Side-chain substitutions in a nanobody designed against a Lentilactobacillus bacteriocin

The target, a bacteriocin from Lentilactobacillus, has the sequence: MKTKTMIATGLLTAGLGLGAVSTTANAASWHKGTPSALRGKWKTKPWTQSGYKYDYRSFISAHKIISEVRGLNGGPSDMAAPTVQHARYKYLGNHLYKFKGTSLGTSPSSCYIKWKSHNHIVIKPWSNNKVFSYYRY

The binder, a nanobody (VHH), starts as: EVQLVESGGGLVQPGGSLRLSCAASGGTSSSGGWGWFRQAPGKEREFVAAIYSVFDLTAYADSVKGRFTISADNSKNTAYLQMNSLKPEDTAVYYCAKDKKDGDDDWGQGTLVTVSS

The site lies mainly on target strands carrying Leu92, Leu96, Lys98, Tyr112 and Lys124, with Asn94, Trp126 and Val131 in nearby loops. It thus offers hydrophobic surface alongside positive charge, and all three of the nanobody's binding loops (CDRs) reach it. Residues are numbered sequentially along each chain, not by an antibody scheme. Every structure and outcome here is a computed prediction, with nothing measured in a laboratory.

Trial 1, Asp99Lys, ranks far lower than the starting design. In CDR3, Asp99 forms a salt bridge with target Lys98 and a hydrogen bond to target Tyr112. The lysine variant has no reliable predicted pose, plausibly because like charges now face each other.

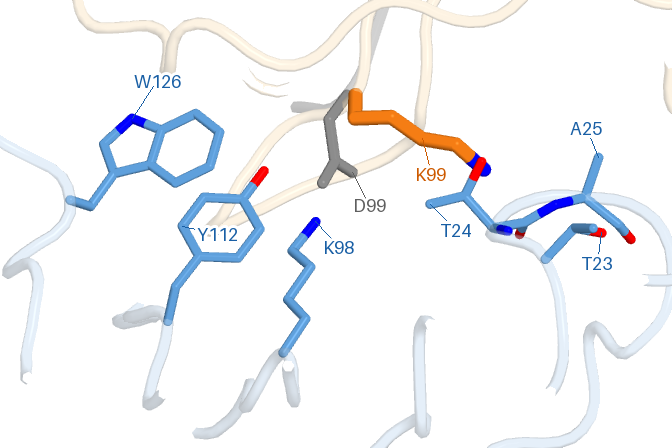
Asp99Lys near target Lys98, Tyr112 and Trp126, with the old side chain gray, the new one orange and target residues blue. Each close-up shows one of several predicted models, with close polar atoms joined by dashes; the description keeps to bonds found in a majority of the models.

Trial 2, Ser30His, ranks about level with the start. Ser30 in CDR1 only grazes target Asn129, whereas histidine rests against target Ser127. The pose shifts and binder Ser31 stops packing against target Trp126, so gain and loss may cancel. Serine stays.

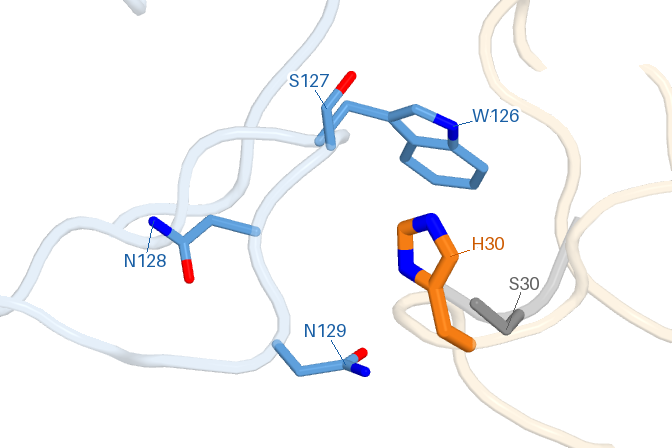
Ser30His beside target Trp126, Ser127 and Asn129.

In trial 3, Lys100Phe is predicted to be severely damaging. Binder Lys100 hydrogen-bonds to target Lys98 through its backbone, which phenylalanine could in principle also do. Yet the variant cannot be placed with confidence, a result the contacts do not explain.

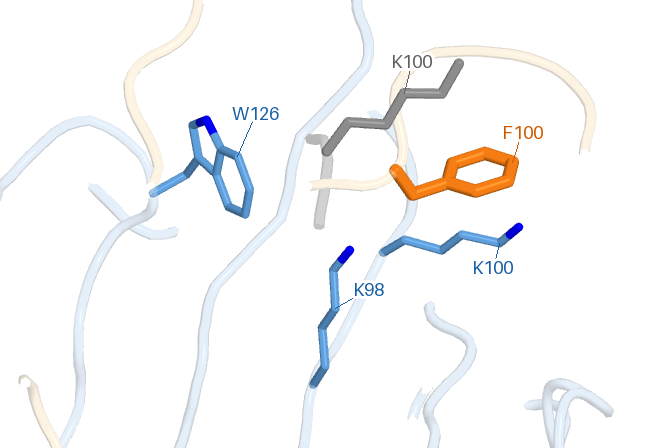
Binder Lys100Phe with the target's Lys98, Lys100 and Trp126.

Leu57Ser, in trial 4, is predicted to be tolerated, with no clear gain. Leu57 in CDR2 lies against target Asn94 and Leu96. In a shifted pose, both the serine and the backbone of binder Thr58 hydrogen-bond to that asparagine. Polar contacts apparently make up for the lost packing, and the start remains the running best.

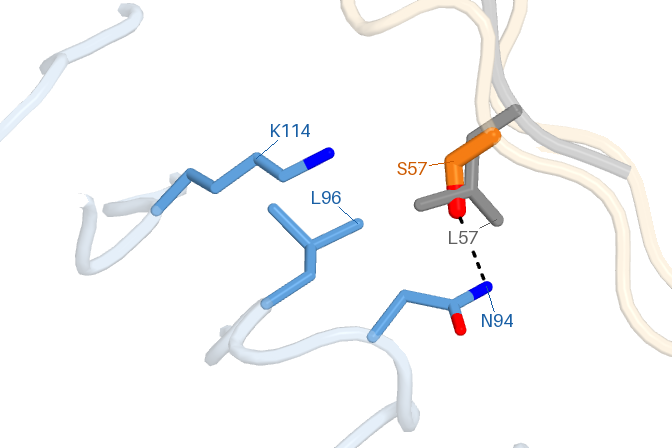
Leu57Ser near target Asn94, Leu96 and Lys114.

Trial 5, Gly103Leu, underperforms by a wide margin in silico. Gly103 in CDR3 just brushes the target's Trp30, Lys98 and Lys100, and with leucine no dependable pose emerges. The loop may need glycine's small size or its unusual backbone freedom.

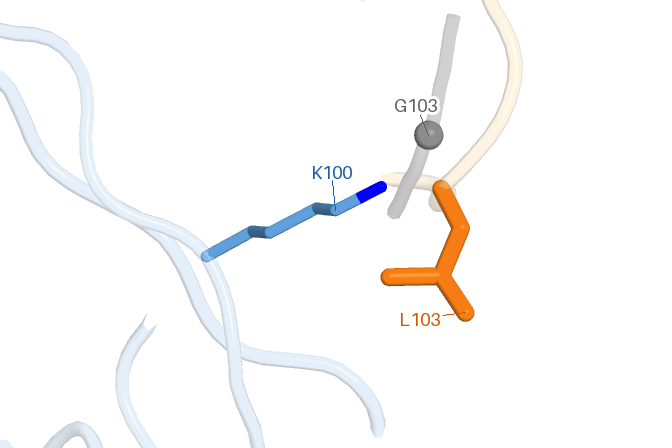
Gly103Leu next to target Lys100.

Trial 6, Tyr52Val, is far inferior by the score. Tyr52 in CDR2 nestles against target Leu92, Leu96 and Tyr112, while the valine variant has no convincing placement. Valine is hydrophobic, but probably too short to cover this patch.

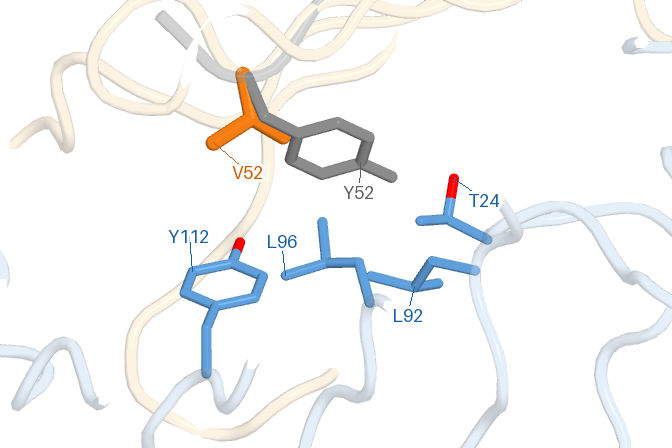
Tyr52Val with target Leu92, Leu96 and Tyr112.

In trial 7, Asp105Glu outperforms the start in silico. Asp105 in CDR3 has no consistent partner, but glutamate, longer by a methylene group, forms a salt bridge with target Lys98. As the pose adjusts, the backbone hydrogen bond to that lysine passes from binder Lys100 to Gly103. Binder Asp99 loses its packing against the lysine, and binder Lys101 its hydrogen bond to target Pro108. The added charge pair appears to outweigh these losses, and Glu105 enters the running best.

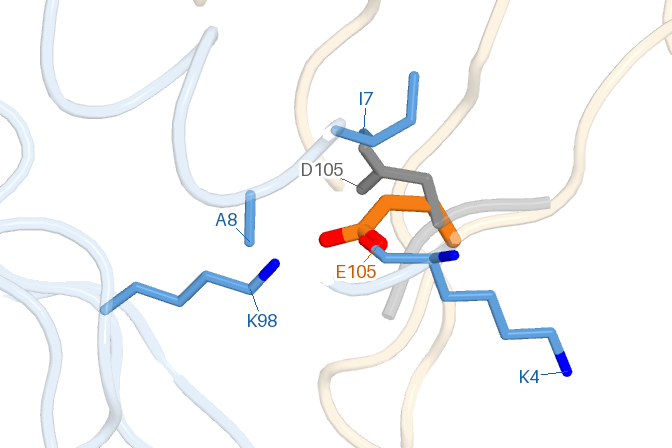
Asp105Glu with target Lys98, Lys4 and Ile7, the old binder laid onto the new pose.

Trial 8, Gly103His, ranks far below this new running best. The glycine backbone now hydrogen-bonds to target Lys98, and histidine leaves the binder without a trustworthy pose. As with leucine, a bulky side chain may crowd or distort the loop.

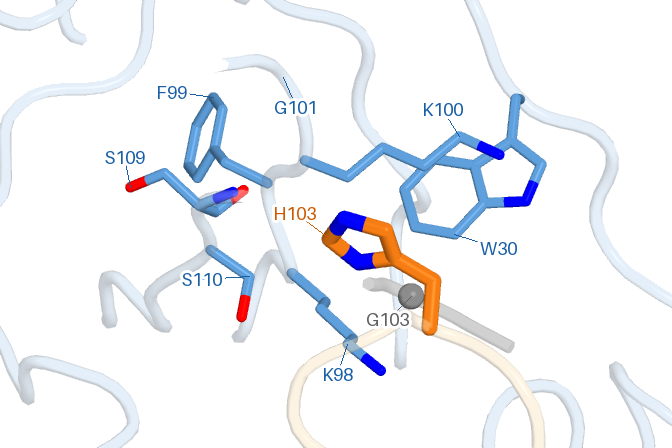
Gly103His among target Trp30, Lys98, Lys100 and Ser110.

Glu105Lys, in trial 9, is predicted to be highly damaging. It removes the acid that pairs with target Lys98, and the arrangement of the complex becomes uncertain. Repulsion is a likely cause, as in the charge reversal at binder position 99.

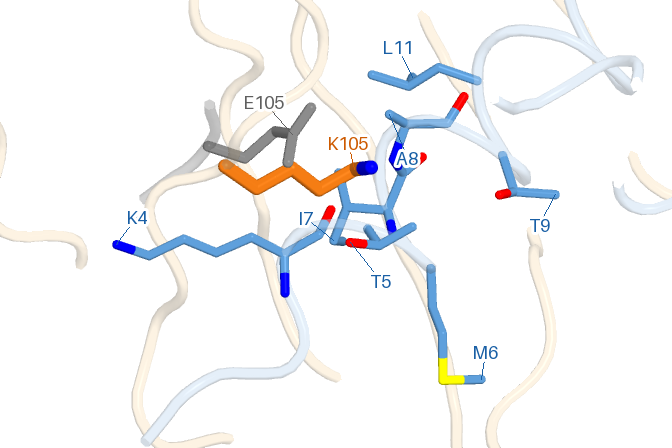
Glu105Lys laid onto the earlier pose, near target Lys4, Ile7 and Ala8.

Trial 10, Tyr52His, ranks much lower than the running best. Tyrosine's packing against target Leu92, Leu96 and Tyr112 gives way to an unresolved pose. Histidine keeps an aromatic ring, but one that is presumably too small or too polar for the leucines.

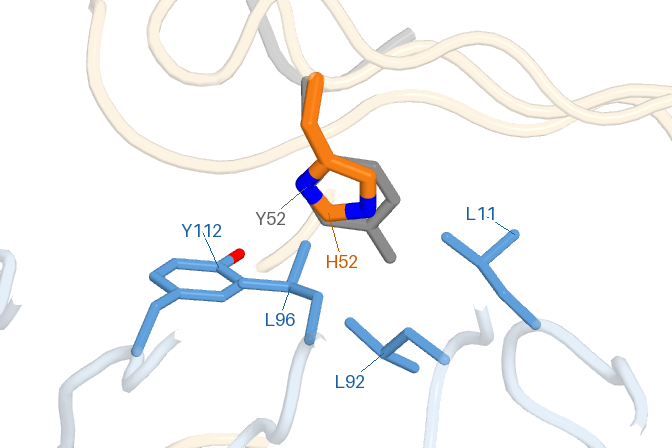
Tyr52His beside target Leu92, Leu96 and Tyr112.

In trial 11, Asp102Trp is inferior by the score. Asp102 in CDR3 touches target Pro108, and tryptophan extends this contact to target Lys100 and Gly101. The binder shifts, and its Asp104 gains interactions with target Trp30 and Lys90. However, binder Asp99 comes away from target Trp126, and binder Glu105 loses its salt bridge to target Lys98. The new contacts seem worth less than those they displace.

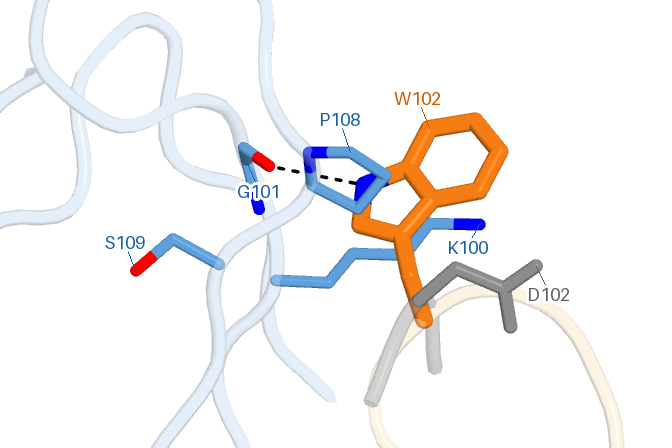
Asp102Trp with target Lys100, Gly101 and Pro108.

Trial 12, Gly32Asn, is predicted to be advantageous. Gly32 in CDR1 scarcely reaches target Tyr112, Lys124 and Trp126. Asparagine lies against both aromatic residues and hydrogen-bonds to the lysine and the tryptophan backbone, a setting that probably suits an amide able to both donate and accept. In the adjusted pose, binder Lys101 gains packing against target Pro108 and Ser109, while binder Gly103 loses its bond to target Lys98. Asn32 joins Glu105 in the running best.

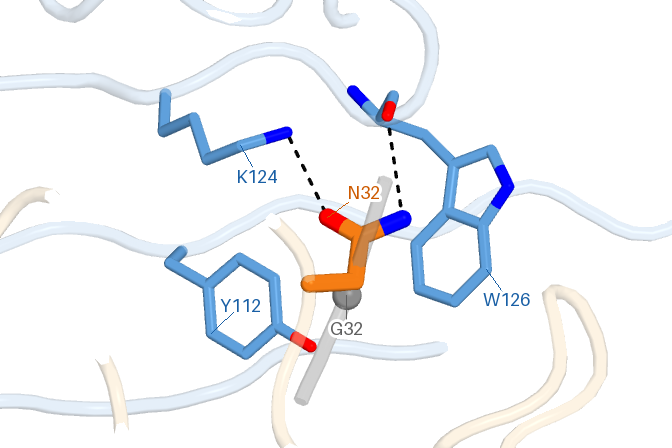
Gly32Asn among target Tyr112, Lys124 and Trp126.

Asn32Phe, in trial 13, underperforms heavily in silico. Phenylalanine contacts only target Lys124, and asparagine's hydrogen bonds and aromatic packing disappear. Among other changes, the shifted pose costs binder Gly33 its backbone hydrogen bond to target Tyr112. This suggests that position 32 rewards a compact polar group more than bulk.

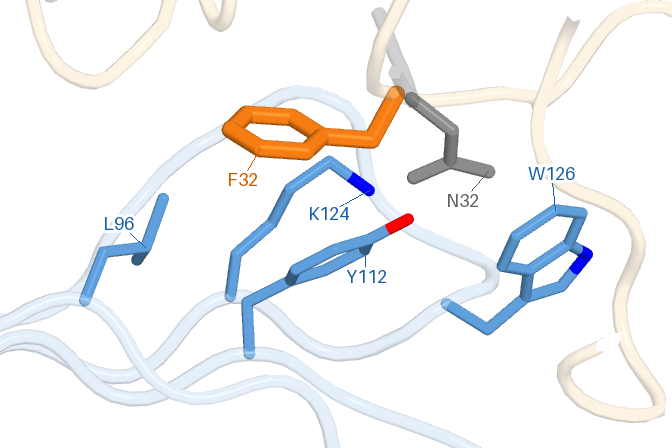
Asn32Phe near target Tyr112, Lys124 and Trp126.

Trial 14, Lys101Tyr, ranks lower than the running best. Lys101 in CDR3 lies along target Pro108, Ser109 and Trp126, its backbone hydrogen-bonded to target Ser110. Tyrosine keeps all but the Ser109 contact, and binder Gly103 regains its bond to target Lys98. The flexible lysine may fit better, though such modest changes do not clearly explain the drop.

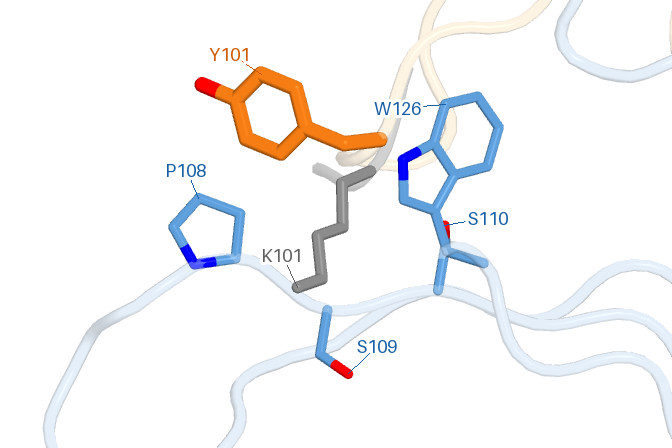
Lys101Tyr with target Pro108, Ser109, Ser110 and Trp126.

In trial 15, Asp99Thr is far inferior by the score. Asp99 here pairs with target Lys98, hydrogen-bonds to target Tyr112 and touches target Trp126, whereas the threonine variant has no reliable pose. Since a neutral replacement fares badly as well as a positive one, the carboxylate itself probably matters.

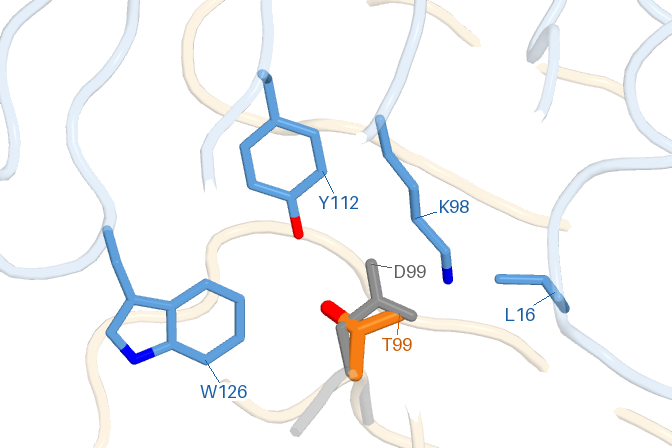
Asp99Thr laid onto the earlier pose, near target Lys98, Tyr112 and Trp126.

Trial 16, Leu57Tyr, ranks higher than the running best. Leucine at this stage contacts only target Leu96. With a shift in pose, tyrosine spreads over target Leu92, Gly93, Asn94 and Leu96 and hydrogen-bonds to the Leu92 backbone. Serine traded packing for hydrogen bonding, while tyrosine supplies both, which may explain its advantage. Tyr57 is carried forward with Asn32 and Glu105.

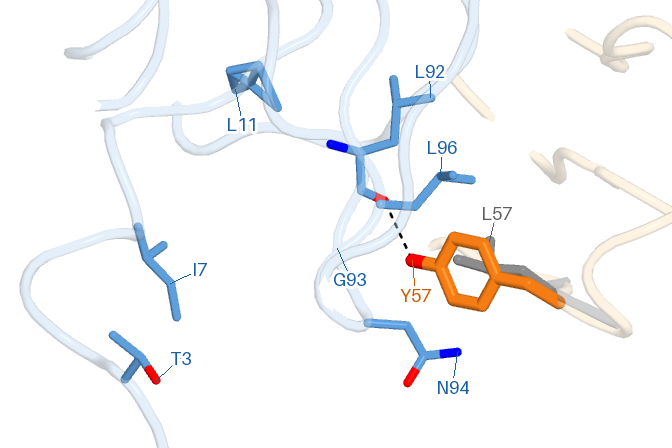
Leu57Tyr beside target Leu92, Gly93, Asn94 and Leu96.

Tyr52Glu, in trial 17, is predicted to be strongly damaging. Glutamate still meets target Tyr112 but loses target Leu92 and Leu96, and the pose change strips binder Asn32 of its hydrogen bonds to target Lys124 and Trp126. Despite the site's lysines, an acid seems ill suited to this hydrophobic patch.

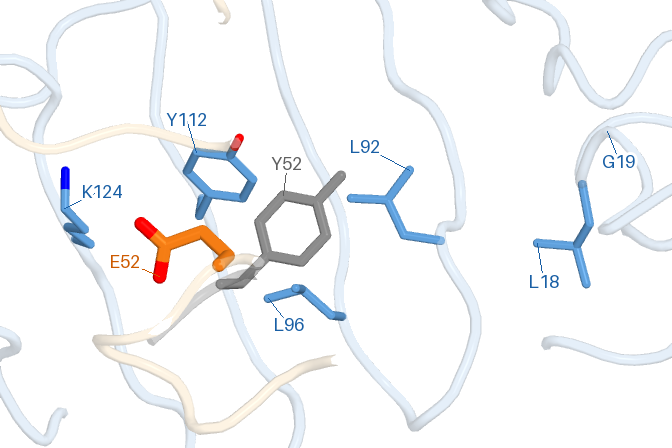
Tyr52Glu with target Leu92, Leu96, Tyr112 and Lys124.

Trial 18, Tyr52Gly, greatly underperforms the running best in silico. No side chain remains to cover target Leu92, Leu96 and Tyr112, and the binder cannot be placed confidently. Like valine, histidine and glutamate, glycine points to a need for tyrosine's broad ring.

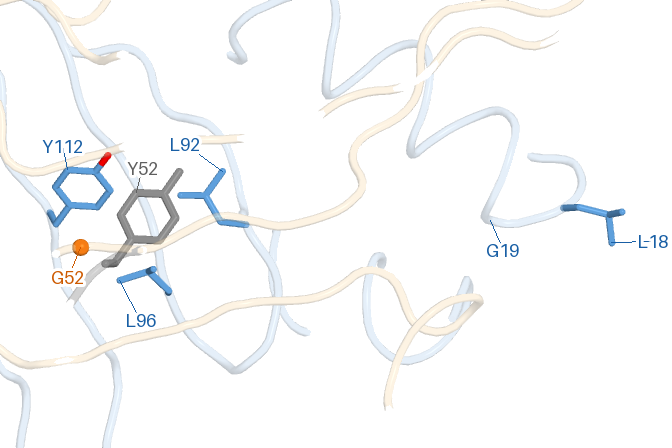
Tyr52Gly near target Leu92, Leu96 and Tyr112.

The best design overall is Gly32Asn + Leu57Tyr + Asp105Glu, which ranks far higher than the start and has a confidently predicted interface. Its sequence is: EVQLVESGGGLVQPGGSLRLSCAASGGTSSSNGWGWFRQAPGKEREFVAAIYSVFDYTAYADSVKGRFTISADNSKNTAYLQMNSLKPEDTAVYYCAKDKKDGDEDWGQGTLVTVSS

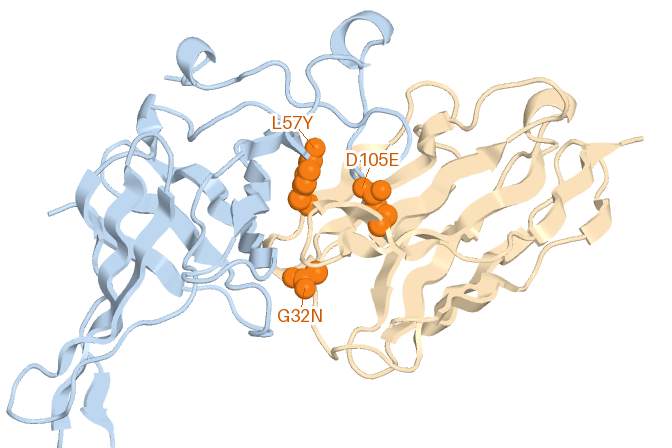
The final complex, with the target pale blue, the binder pale orange and the side chains of Gly32Asn + Leu57Tyr + Asp105Glu as orange spheres.

Against this target, the predictions favor large aromatic side chains in CDR2, with Tyr52 and Tyr57 covering the patch around target Leu92 and Leu96. Binder Val54 and Phe55 extend the packing to target Lys124 and Val131, and framework Phe47 meets target Ala20, although no trial tests these positions. In CDR1, the favored residue at 32 is asparagine, a small amide that hydrogen-bonds to target Lys124 and Trp126. In CDR3, the predictions favor acids that reach target Lys98, namely Asp99 and the longer Glu105, with the binder's Lys100, Lys101, Asp102 and Gly103 left in place between them.

The predictions disfavor positive charge at binder positions 99 and 105, loss of the acid at 99, a smaller or charged residue at 52, and bulky replacements at 32 or from 100 to 103. A larger side chain appears to help where its chemistry matches the facing surface and the main salt bridges and hydrophobic contacts survive.